# Substitutions in a minibinder against a bS18 acetyltransferase

The target is the [ribosomal protein bS18]-alanine N-acetyltransferase of a Porticoccaceae bacterium. The binder is a 63-residue miniprotein with two helices and a tail rich in proline and arginine.

Target sequence: MISFRSMQTDDLQDLLIIEQMNSFSPWTSSQFTEAHNYIYVLLCESVVIGFVALTQSYDQAELQNFSIHRDYQNLGYGKRLLDFAFQHLSRDVKTIFLEVRVSNFTAIRLYHNLGFEEIGNRRDYYQTEFGREDALIMSVDINGS

Starting binder: MTEYEELSALFRAVRPQLRRYRRLARRNGSSPGIEEAIRYLEELLVDLHDRMREFRRPPRPPR

The two are predicted to dock like this:
């Protein structure tokens, strides 16, 4: 059974595990703790298998981090988690932003399916095993335009 | 109108212009003028995004 909710303190170890399996530069325990109020989690049978950190300020939201446990990827759960999180944004939010590795084709496809468009890039922004790669900056307008 | 509101409005005004030039590039093929306009608009949108971020609290670590 798949469910969604706000992060709870007890989720921290599960988030660290997921982050460390998927990220080249994983968030630390303190980063998750500082973002606690901005994180939504995805659960399968009461086990945390994904998360998204979504901040908002003024009329903008930013997807700060987003990760699904490797064994649960490509099953449509990422879209469902993002839909859940976006539904909780203030009606004052007009635009959602994100930054993503240019090589992350699966995530970019997902973001396009959610209506995001590229607006530019940051050269050599992310570390890789052999150097650096660009970040693609994407945004989507919401709540009227 | 606050400085933030001016940046946000300009961002929203520039995005349709970028869409138009990208469409022109697809239909008419690449030209130096169209490519230069696209690069300028992309750089402008990134700059506007960064300037709007300066109003954000709290700071976030690298992504």
């Amino acid at each position: 059974m798949i469910s969604f909710r706000s992060m709870q303190t007890d989720d921290l170890q599960d988030l660290l595990i997921i982050e460390q399996m998927n990220s080249f530069s994983p968030w630390t325990s303190s980063q998750f703790t500082e973002a606690h109020n901005y994180i939504y989690v995805l659960l399968c049978e009461s086990v945390v298998i994904g998360f998204v950190a979504l901040t908002q300020s003024y009329d903008q939201a930013e997807l700060q981090n987003f990760s699904i446990h490797r064994d649960y990827q490509n099953l449509g759960y990422g879209k469902r988690l993002l839909d859940f999180a976006f539904q909780h944004l203030s009606r004052d939010v007009k635009t959602i932003f994100l930054e993503v590795r240019v090589s992350n084709f699966t995530a970019i496809r997902l973001y396009h399916n959610l209506g995001f468009e590229e607006i530019g890039n940051r050269r050599d922004y992310y570390q890789t095993e052999f150097g650096r790669e660009d970040a693609l900056i994407m945004s989507v307008d919401i709540n009227g335009s | 109108m606050t400085e933030y509101e001016e940046l946000s409005a300009l961002f929203r005004a520039v995005r349709p212009q970028l869409r138009r030039y990208r469409r022109l590039a697809r239909r008419n093929g690449s030209s130096p003028g169209i490519e230069e306009a696209i690069r300028y608009l992309e750089e402008l949108l990134v700059d506007l995004h960064d300037r709007m971020r300066e109003f954000r609290r709290p700071p976030r670590p690298p992504r």

The site spans several target strands and nearby loops. It offers nonpolar surface at Phe97, Ile119 and Ile137, acidic groups at Asp59, Glu62, Glu99, Glu117 and Asp141, a positive charge at Arg122, and loop aromatics including Trp27, Tyr58 and Tyr126. Every structure and binding outcome here comes from computation rather than experiment.

Each step makes its substitutions in the best design so far and is judged against it.

## Step 1: Arg12→Met

Predicted affinity for the Arg12→Met variant stays about the same. In the binder's first helix, Arg12 forms a salt bridge with target Asp59, whereas the uncharged methionine only grazes target Thr95, Asp141 and Ser145. The bridge therefore seems to contribute little. The starting design remains the best so far.

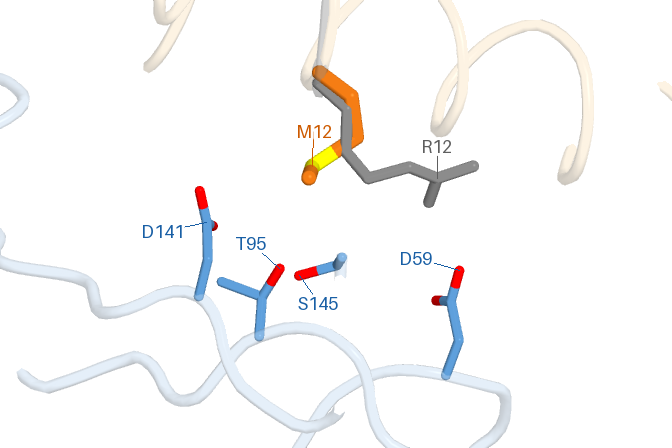
Arg12→Met with target Asp59, Thr95, Asp141 and Ser145, showing the old side chain in gray, the new one in orange and target residues in blue. In every panel, a dashed line is a polar contact in that particular model; some don't hold up in repeat predictions, and the text doesn't count them.

## Step 2: Glu42→Gln

The Glu42→Gln variant is assessed next, and its predicted binding is on par with the starting design's. On the second helix, Glu42 rests against target Gly120. Glutamine, similar in shape but neutral, keeps that contact and adds target Ile119. The charge appears dispensable, but with no gain the substitution is not kept.

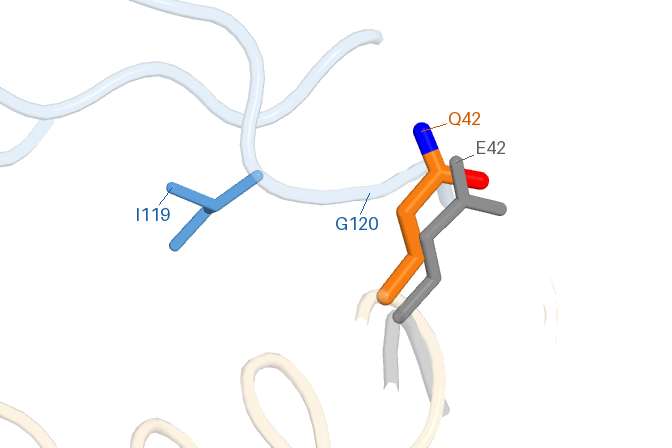
Glu42→Gln with target Ile119 and Gly120.

## Step 3: Tyr4→Trp/Glu42→Ile/His49→Lys

When Tyr4→Trp/Glu42→Ile/His49→Lys goes into the binder, predicted affinity falls sharply. Beforehand, Tyr4 in the first helix lies along target Tyr58, Asp59 and Gln60, Glu42 meets target Gly120, and His49 in the second helix covers target Phe97. The variant cannot be placed reliably on the target, so there are no new contacts to show which substitution is responsible. All are discarded.

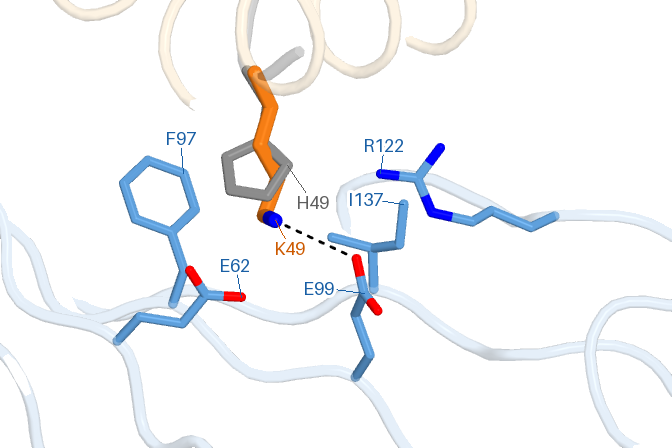
His49→Lys with target Glu62, Phe97, Glu99, Arg122 and Ile137.

## Step 4: Phe11→Tyr/Phe55→Val/Pro61→Tyr

Given Phe11→Tyr/Phe55→Val/Pro61→Tyr, modelled binding rises. Tyr11 in the first helix preserves the ring contact with target Phe97 and Ile119 and adds a hydrogen bond to target Ser139. In the tail, Pro61 hardly reaches target Gln31, but the larger tyrosine spreads across target Trp27, Glu34, Ala35 and Gln64.

Val55, late in the second helix, gives up most of the contact with target Tyr58. Neighboring binder Arg56 now leans on that ring and hydrogen-bonds to target Ser57. Either tyrosine could plausibly help, though neither is tested alone. All three substitutions carry forward.

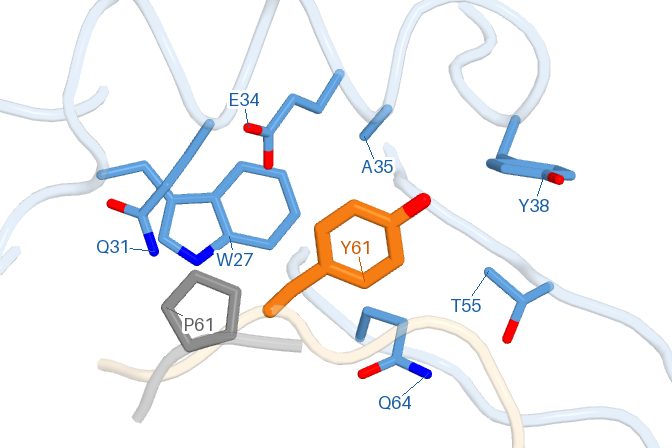
Pro61→Tyr with target Trp27, Gln31, Glu34, Ala35, Tyr38, Thr55 and Gln64.

## Step 5: Arg12→Gln/His49→Tyr/Met52→Arg

Carrying Arg12→Gln/His49→Tyr/Met52→Arg, the binder is predicted to underperform the best design so far. Gln12 loses the arginine's contact with target Lys94. Tyr49 retains target Phe97 and Ile137 and adds a hydrogen bond to target Glu99, while position 52 in the second helix touches the target only lightly with either side chain.

Binder Tyr11 and Arg15 both lose their hydrogen bonds to target Ser139, which may outweigh the new bond. The set is dropped.

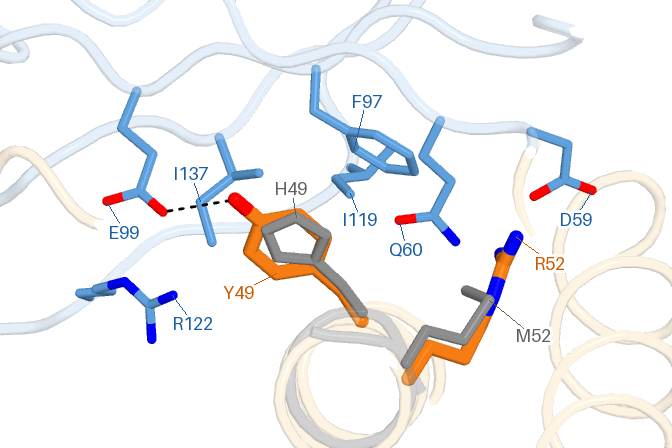
His49→Tyr/Met52→Arg with target Asp59, Gln60, Phe97, Glu99, Arg122 and Ile137.

## Step 6: Arg19→Gln

Bearing Arg19→Gln, the binder is expected to bind less strongly. From the first helix, Arg19 forms salt bridges with target Glu117 and Asp141. Glutamine can still hydrogen-bond to Glu117, but it is shorter and has no charge to offer either carboxylate. This single substitution suggests that the acidic patch favors a positive partner, and Arg19 stays.

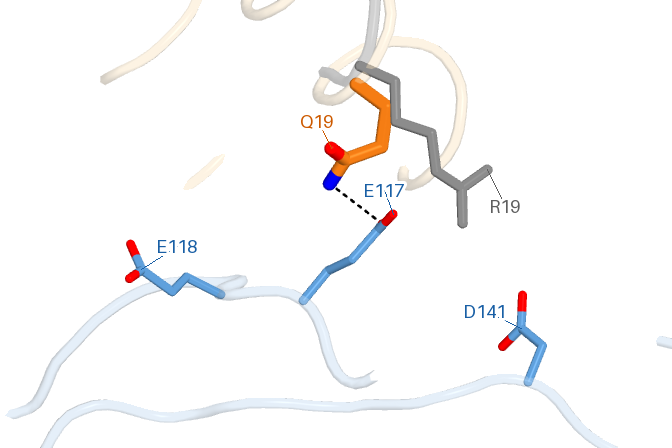
Arg19→Gln with target Glu117, Glu118 and Asp141.

## Step 7: Tyr4→Phe

Predicted affinity for the Tyr4→Phe variant goes down. Tyr4 hydrogen-bonds to target Asp59 and Gln60. Without the hydroxyl, the ring still lies against target Tyr58 and Gln60, but those bonds and the Asp59 contact disappear. That probably accounts for the loss in this design, despite a new hydrogen bond from binder His49 to target Arg122. The substitution is not adopted here.

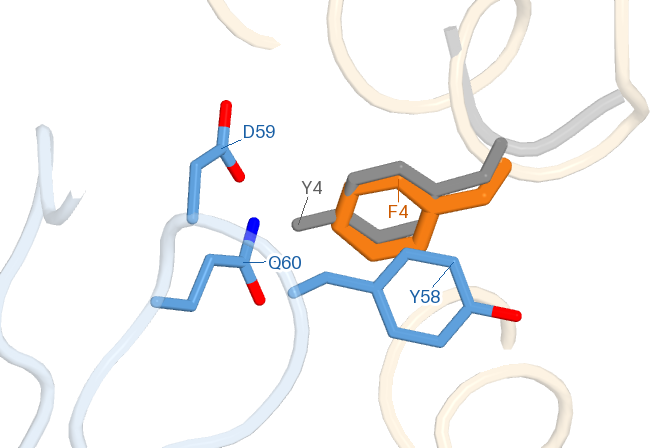
Tyr4→Phe with target Tyr58, Asp59 and Gln60.

## Step 8: Tyr4→Asn/Arg22→Met/Arg56→His

For Tyr4→Asn/Arg22→Met/Arg56→His, computed binding is weaker than that of the best design so far. The small Asn4 retains only target Tyr58. Met22, in the first helix, cannot replace the arginine's hydrogen bond to the backbone of target Glu118. His56 stays against target Ser57, Tyr58 and Gln60, but loses the hydrogen bond to Ser57 and the salt bridge to target Glu62. Each substitution removes something, so the cost cannot be assigned to one. None is kept.

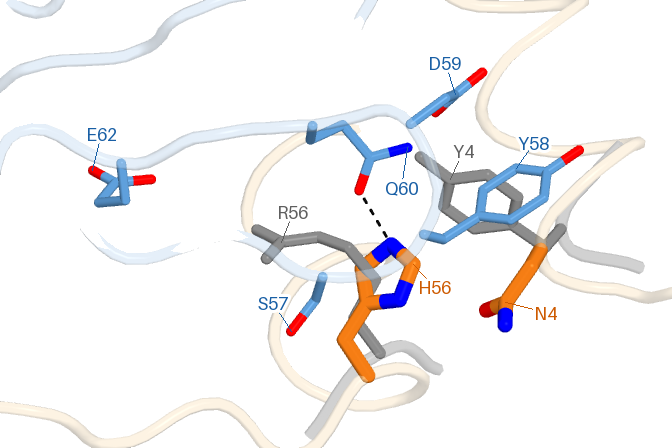
Arg56→His/Tyr4→Asn with target Ser57, Tyr58, Asp59, Gln60 and Glu62.

## Step 9: Pro58→Val

With Pro58→Val in the binder, predicted affinity rises sharply. Near the start of the tail, the proline only brushes target Ser57 and Glu62, while valine sits firmly against Glu62. Binder His49 gains a hydrogen bond to Glu62 and binder Arg63 a salt bridge to target Glu99, although some helix contacts fade.

Removing proline's backbone constraint may let the tail settle more closely, with the branched side chain supplying the fit. This variant becomes the best design so far.

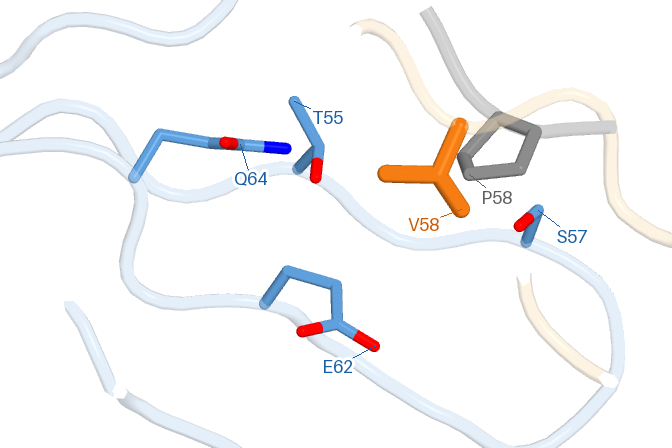
Pro58→Val with target Thr55, Ser57, Glu62 and Gln64.

## Step 10: Arg12→Pro/Leu45→Val/Tyr61→Ala

Modelled binding, given Arg12→Pro/Leu45→Val/Tyr61→Ala, drops steeply. No dependable bound arrangement emerges, so any explanation rests on the old contacts. Arg12 is only marginally in contact, but proline tends to disrupt a helix. Valine shortens the second-helix side chain that meets target Ile119. Alanine removes the ring that lies against target Trp27, Gln31 and Gln64 and hydrogen-bonds to target Tyr38. Any of these could be costly, and the set is discarded.

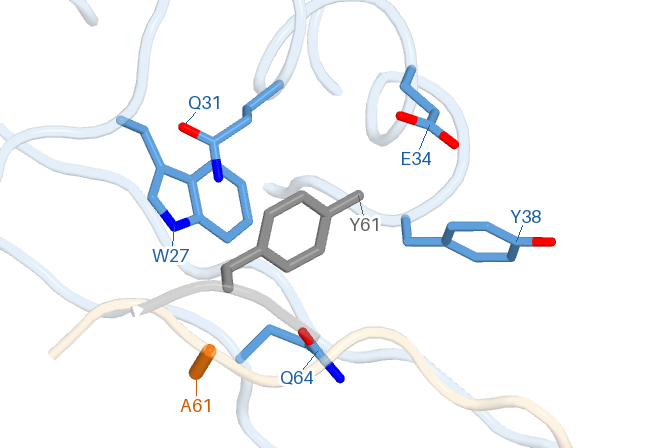
Tyr61→Ala with target Trp27, Gln31, Glu34, Tyr38 and Gln64.

## Step 11: Tyr4→Phe/Arg53→Lys/Arg57→Gly

The binder carrying Tyr4→Phe/Arg53→Lys/Arg57→Gly outperforms the best design so far in predicted binding. Phe4 again gives up the hydrogen bonds, though this time it touches target Asp59 as well as Tyr58 and Gln60. Lys53 in the second helix does what arginine did, lying against target Glu62 and pairing with target Glu99 near the like-charged target Arg122. Tail position 57 makes no lasting contact before or after.

Binder His49 gains packing against Glu62 and binder Arg63 loses its salt bridge, so the contacts do not clearly explain the gain. Since Tyr4→Phe alone was unfavorable in step 7, either its effect depends on context or the other substitutions outweigh it. All three carry forward.

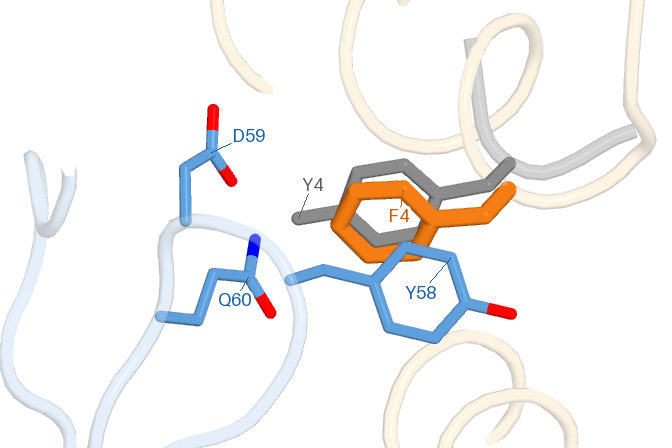
Tyr4→Phe with target Tyr58, Asp59 and Gln60.

## Step 12: Ser8→Gln/Arg15→Tyr/Lys53→Asn

With Ser8→Gln/Arg15→Tyr/Lys53→Asn, the binder is predicted to bind less strongly. In the first helix, Gln8 adds a hydrogen bond to target Asp59, and Tyr15 keeps target Ile119 but trades a salt bridge with target Glu117 for a hydrogen bond. Asn53 bonds to target Glu62 while giving up the Glu99 salt bridge. Neutral groups may be poor replacements for positive ones on this acidic surface. The set is not kept.

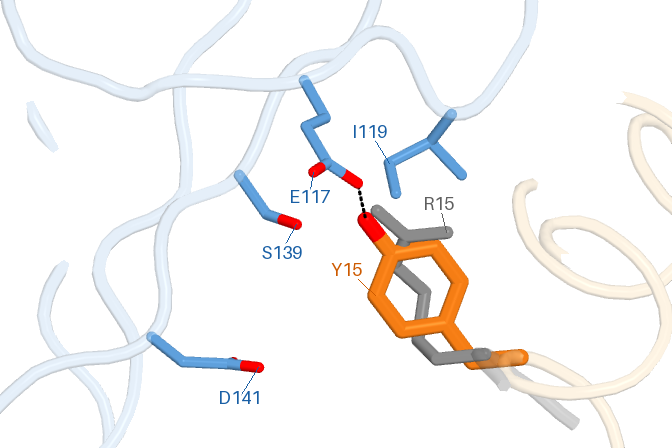
Arg15→Tyr with target Glu117, Ile119, Ser139 and Asp141.

## Step 13: Tyr11→Gln/Leu18→Tyr/Arg22→Thr

Predicted affinity for the Tyr11→Gln/Leu18→Tyr/Arg22→Thr variant goes down a long way. All three lie in the first helix. Gln11 still touches target Phe97 but lacks the ring and the Ser139 hydrogen bond. Tyr18 reaches target Ile119 and Gly120 more fully than leucine, while Thr22 loses the bond to the target Glu118 backbone. The salt bridges of binder Arg15 and Arg19 also rearrange, perhaps because the helix sits differently. None is retained.

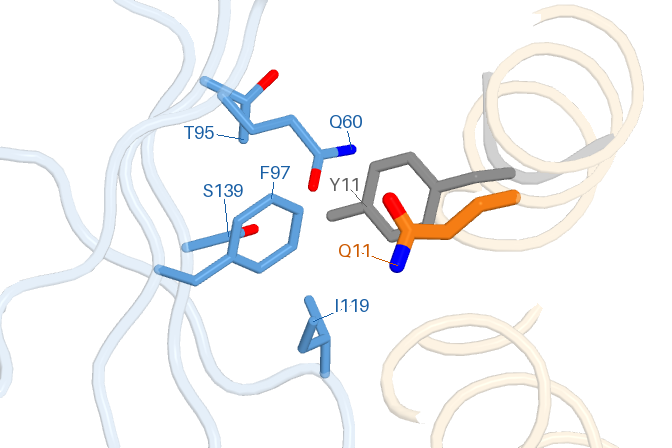
Tyr11→Gln with target Gln60, Thr95, Phe97, Ile119 and Ser139.

## Step 14: Ser8→Ala/Arg22→Phe/Asp50→Glu

For Ser8→Ala/Arg22→Phe/Asp50→Glu, expected binding is on par with the best design so far. Ala8 loses only a faint contact with target Gln60. Phe22 gives up the hydrogen bond to the target Glu118 backbone, but binder Arg15 takes it over. In the second helix, the longer Glu50 keeps the salt bridge to target Arg122 and adds packing there, while approaching the like-charged target Glu99. Gains and losses may cancel, and the design stays as it was.

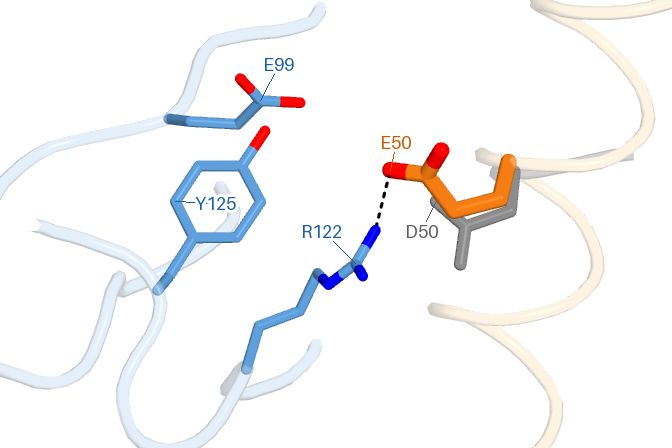
Asp50→Glu with target Glu99, Arg122 and Tyr125.

## Step 15: Met52→His/Lys53→Asn/Pro59→Asn

When the binder receives Met52→His/Lys53→Asn/Pro59→Asn, predicted affinity falls heavily. His52 keeps target Gln60 and adds hydrogen bonds to target Ser57, but binder Arg56 loses its own bond to that serine. Asn53 loses the salt bridge with target Glu99 and scarcely meets Glu62. In the tail, Asn59 lacks the backbone hydrogen bond that Pro59 makes to target Gln64. The whole binder shifts, making the causes hard to separate. The set is dropped.

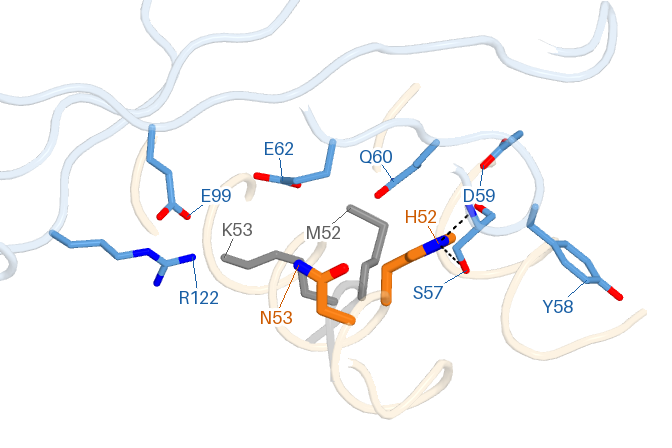
Met52→His/Lys53→Asn with target Ser57, Gln60, Glu62, Glu99 and Arg122.

## Step 16: Val58→Ser/Pro59→Asn/Tyr61→Phe

Given Val58→Ser/Pro59→Asn/Tyr61→Phe, all in the tail, computed binding drops markedly. Ser58 replaces packing against target Glu62 with a hydrogen bond, and binder His49 loses its hold on that glutamate. Asn59 again lacks the bond to target Gln64. Phe61 contacts a broad patch around target Trp27 but cannot hydrogen-bond to Tyr38. Pro59→Asn is shared with the previous step, so proline's rigidity may matter here, though this is never isolated. None is kept.

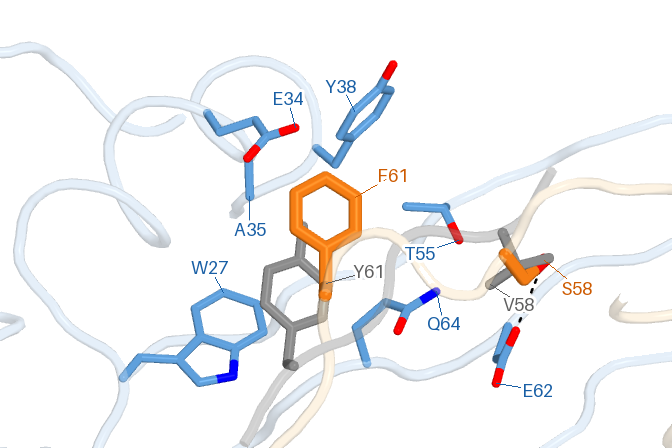
Tyr61→Phe/Val58→Ser with target Trp27, Tyr38, Glu62 and Gln64.

## Step 17: Arg56→Lys

The Arg56→Lys variant is predicted to fall far short of the best design so far. At the end of the second helix, Arg56 hydrogen-bonds to target Ser57 and to both the side chain and backbone of target Gln60, and pairs with target Glu62. Lysine keeps the salt bridge and a bond to Gln60, but loses the Ser57 and backbone bonds. Binder Met52, Val58 and Pro59 lose contacts too.

Charge alone seems insufficient. Arginine's flat guanidinium can serve several partners at once and may organize this region, so it stays.

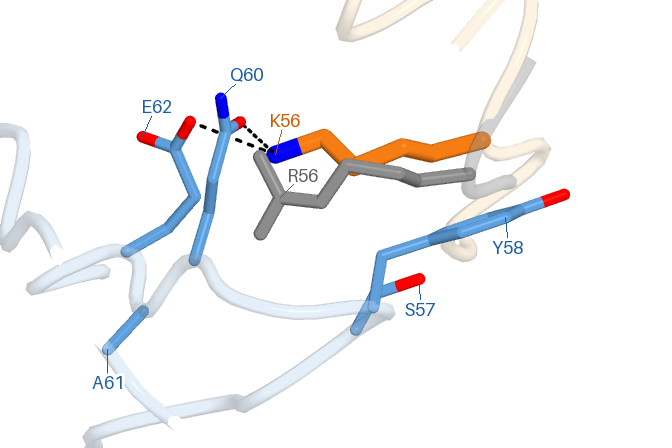
Arg56→Lys with target Ser57, Tyr58, Gln60, Ala61 and Glu62.

## Step 18: Ser8→Arg

Bearing Ser8→Arg, the binder has essentially unchanged predicted binding strength. Serine only skims target Gln60, whereas arginine reaches target Asp59 and forms a salt bridge, as binder Arg12 now also does. As in step 1, charge pairing with Asp59 seems to be worth little. The substitution is not kept.

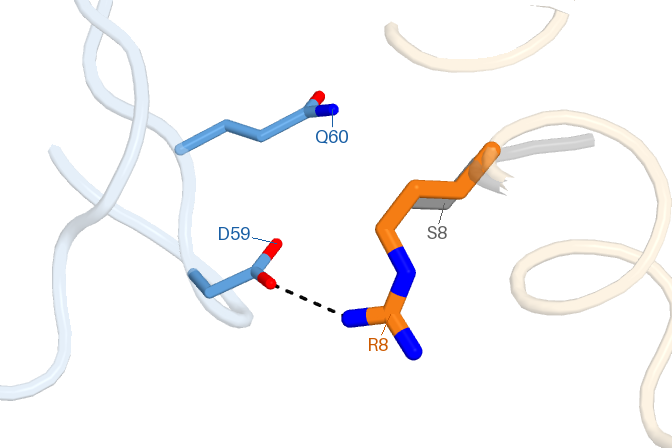
Ser8→Arg with target Asp59 and Gln60.

## The best design

The best design overall comes from step 11 and carries Tyr4→Phe/Phe11→Tyr/Arg53→Lys/Phe55→Val/Arg57→Gly/Pro58→Val/Pro61→Tyr. It is predicted to bind far better than the starting design, and its interface is modelled with confidence.

Final binder: MTEFEELSALYRAVRPQLRRYRRLARRNGSSPGIEEAIRYLEELLVDLHDRMKEVRGVPRYPR

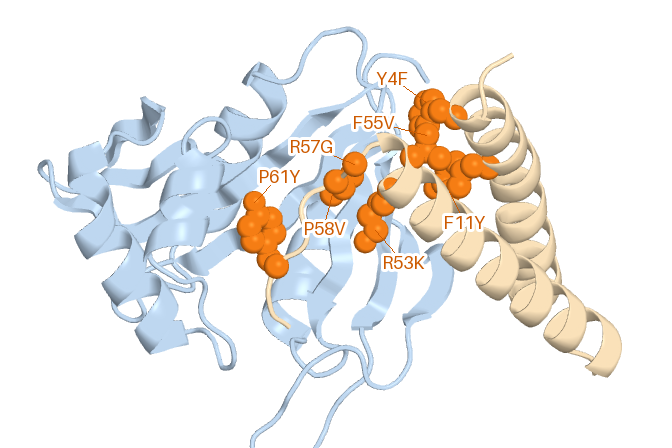
The whole final complex, with the target in pale blue, the binder in pale orange and side chains that differ from the start as orange spheres.

## What this target wants from a binder

Single substitutions give the clearest evidence. The predictions favor arginine at binder position 56, engaging target Ser57, Gln60 and Glu62; valine over proline at 58, against target Glu62; and a positive side chain at 19, facing target Glu117 and Asp141.

Evidence from combined substitutions is less certain. It favors binder Tyr11 on target Phe97 and Ser139, Tyr61 by target Trp27 and Tyr38, and Pro59 beside target Gln64, along with positive charges at 15 and 53 for target Glu117 and Glu99. The best design also keeps Leu45 against target Ile119, His49 between target Phe97 and Glu62, and an acid at 50 for target Arg122. Binder position 4 holds an aromatic ring against target Tyr58, with no consistent verdict on the hydroxyl.

Binder positions 8, 12 and 42 tolerate some change, and salt bridges to target Asp59 bring no clear predicted benefit. The predictions argue against replacing Arg56 even with lysine and against neutralizing Arg19. More tentatively, they argue against putting proline into the first helix, replacing Pro59, or removing the rings at 11 and 61.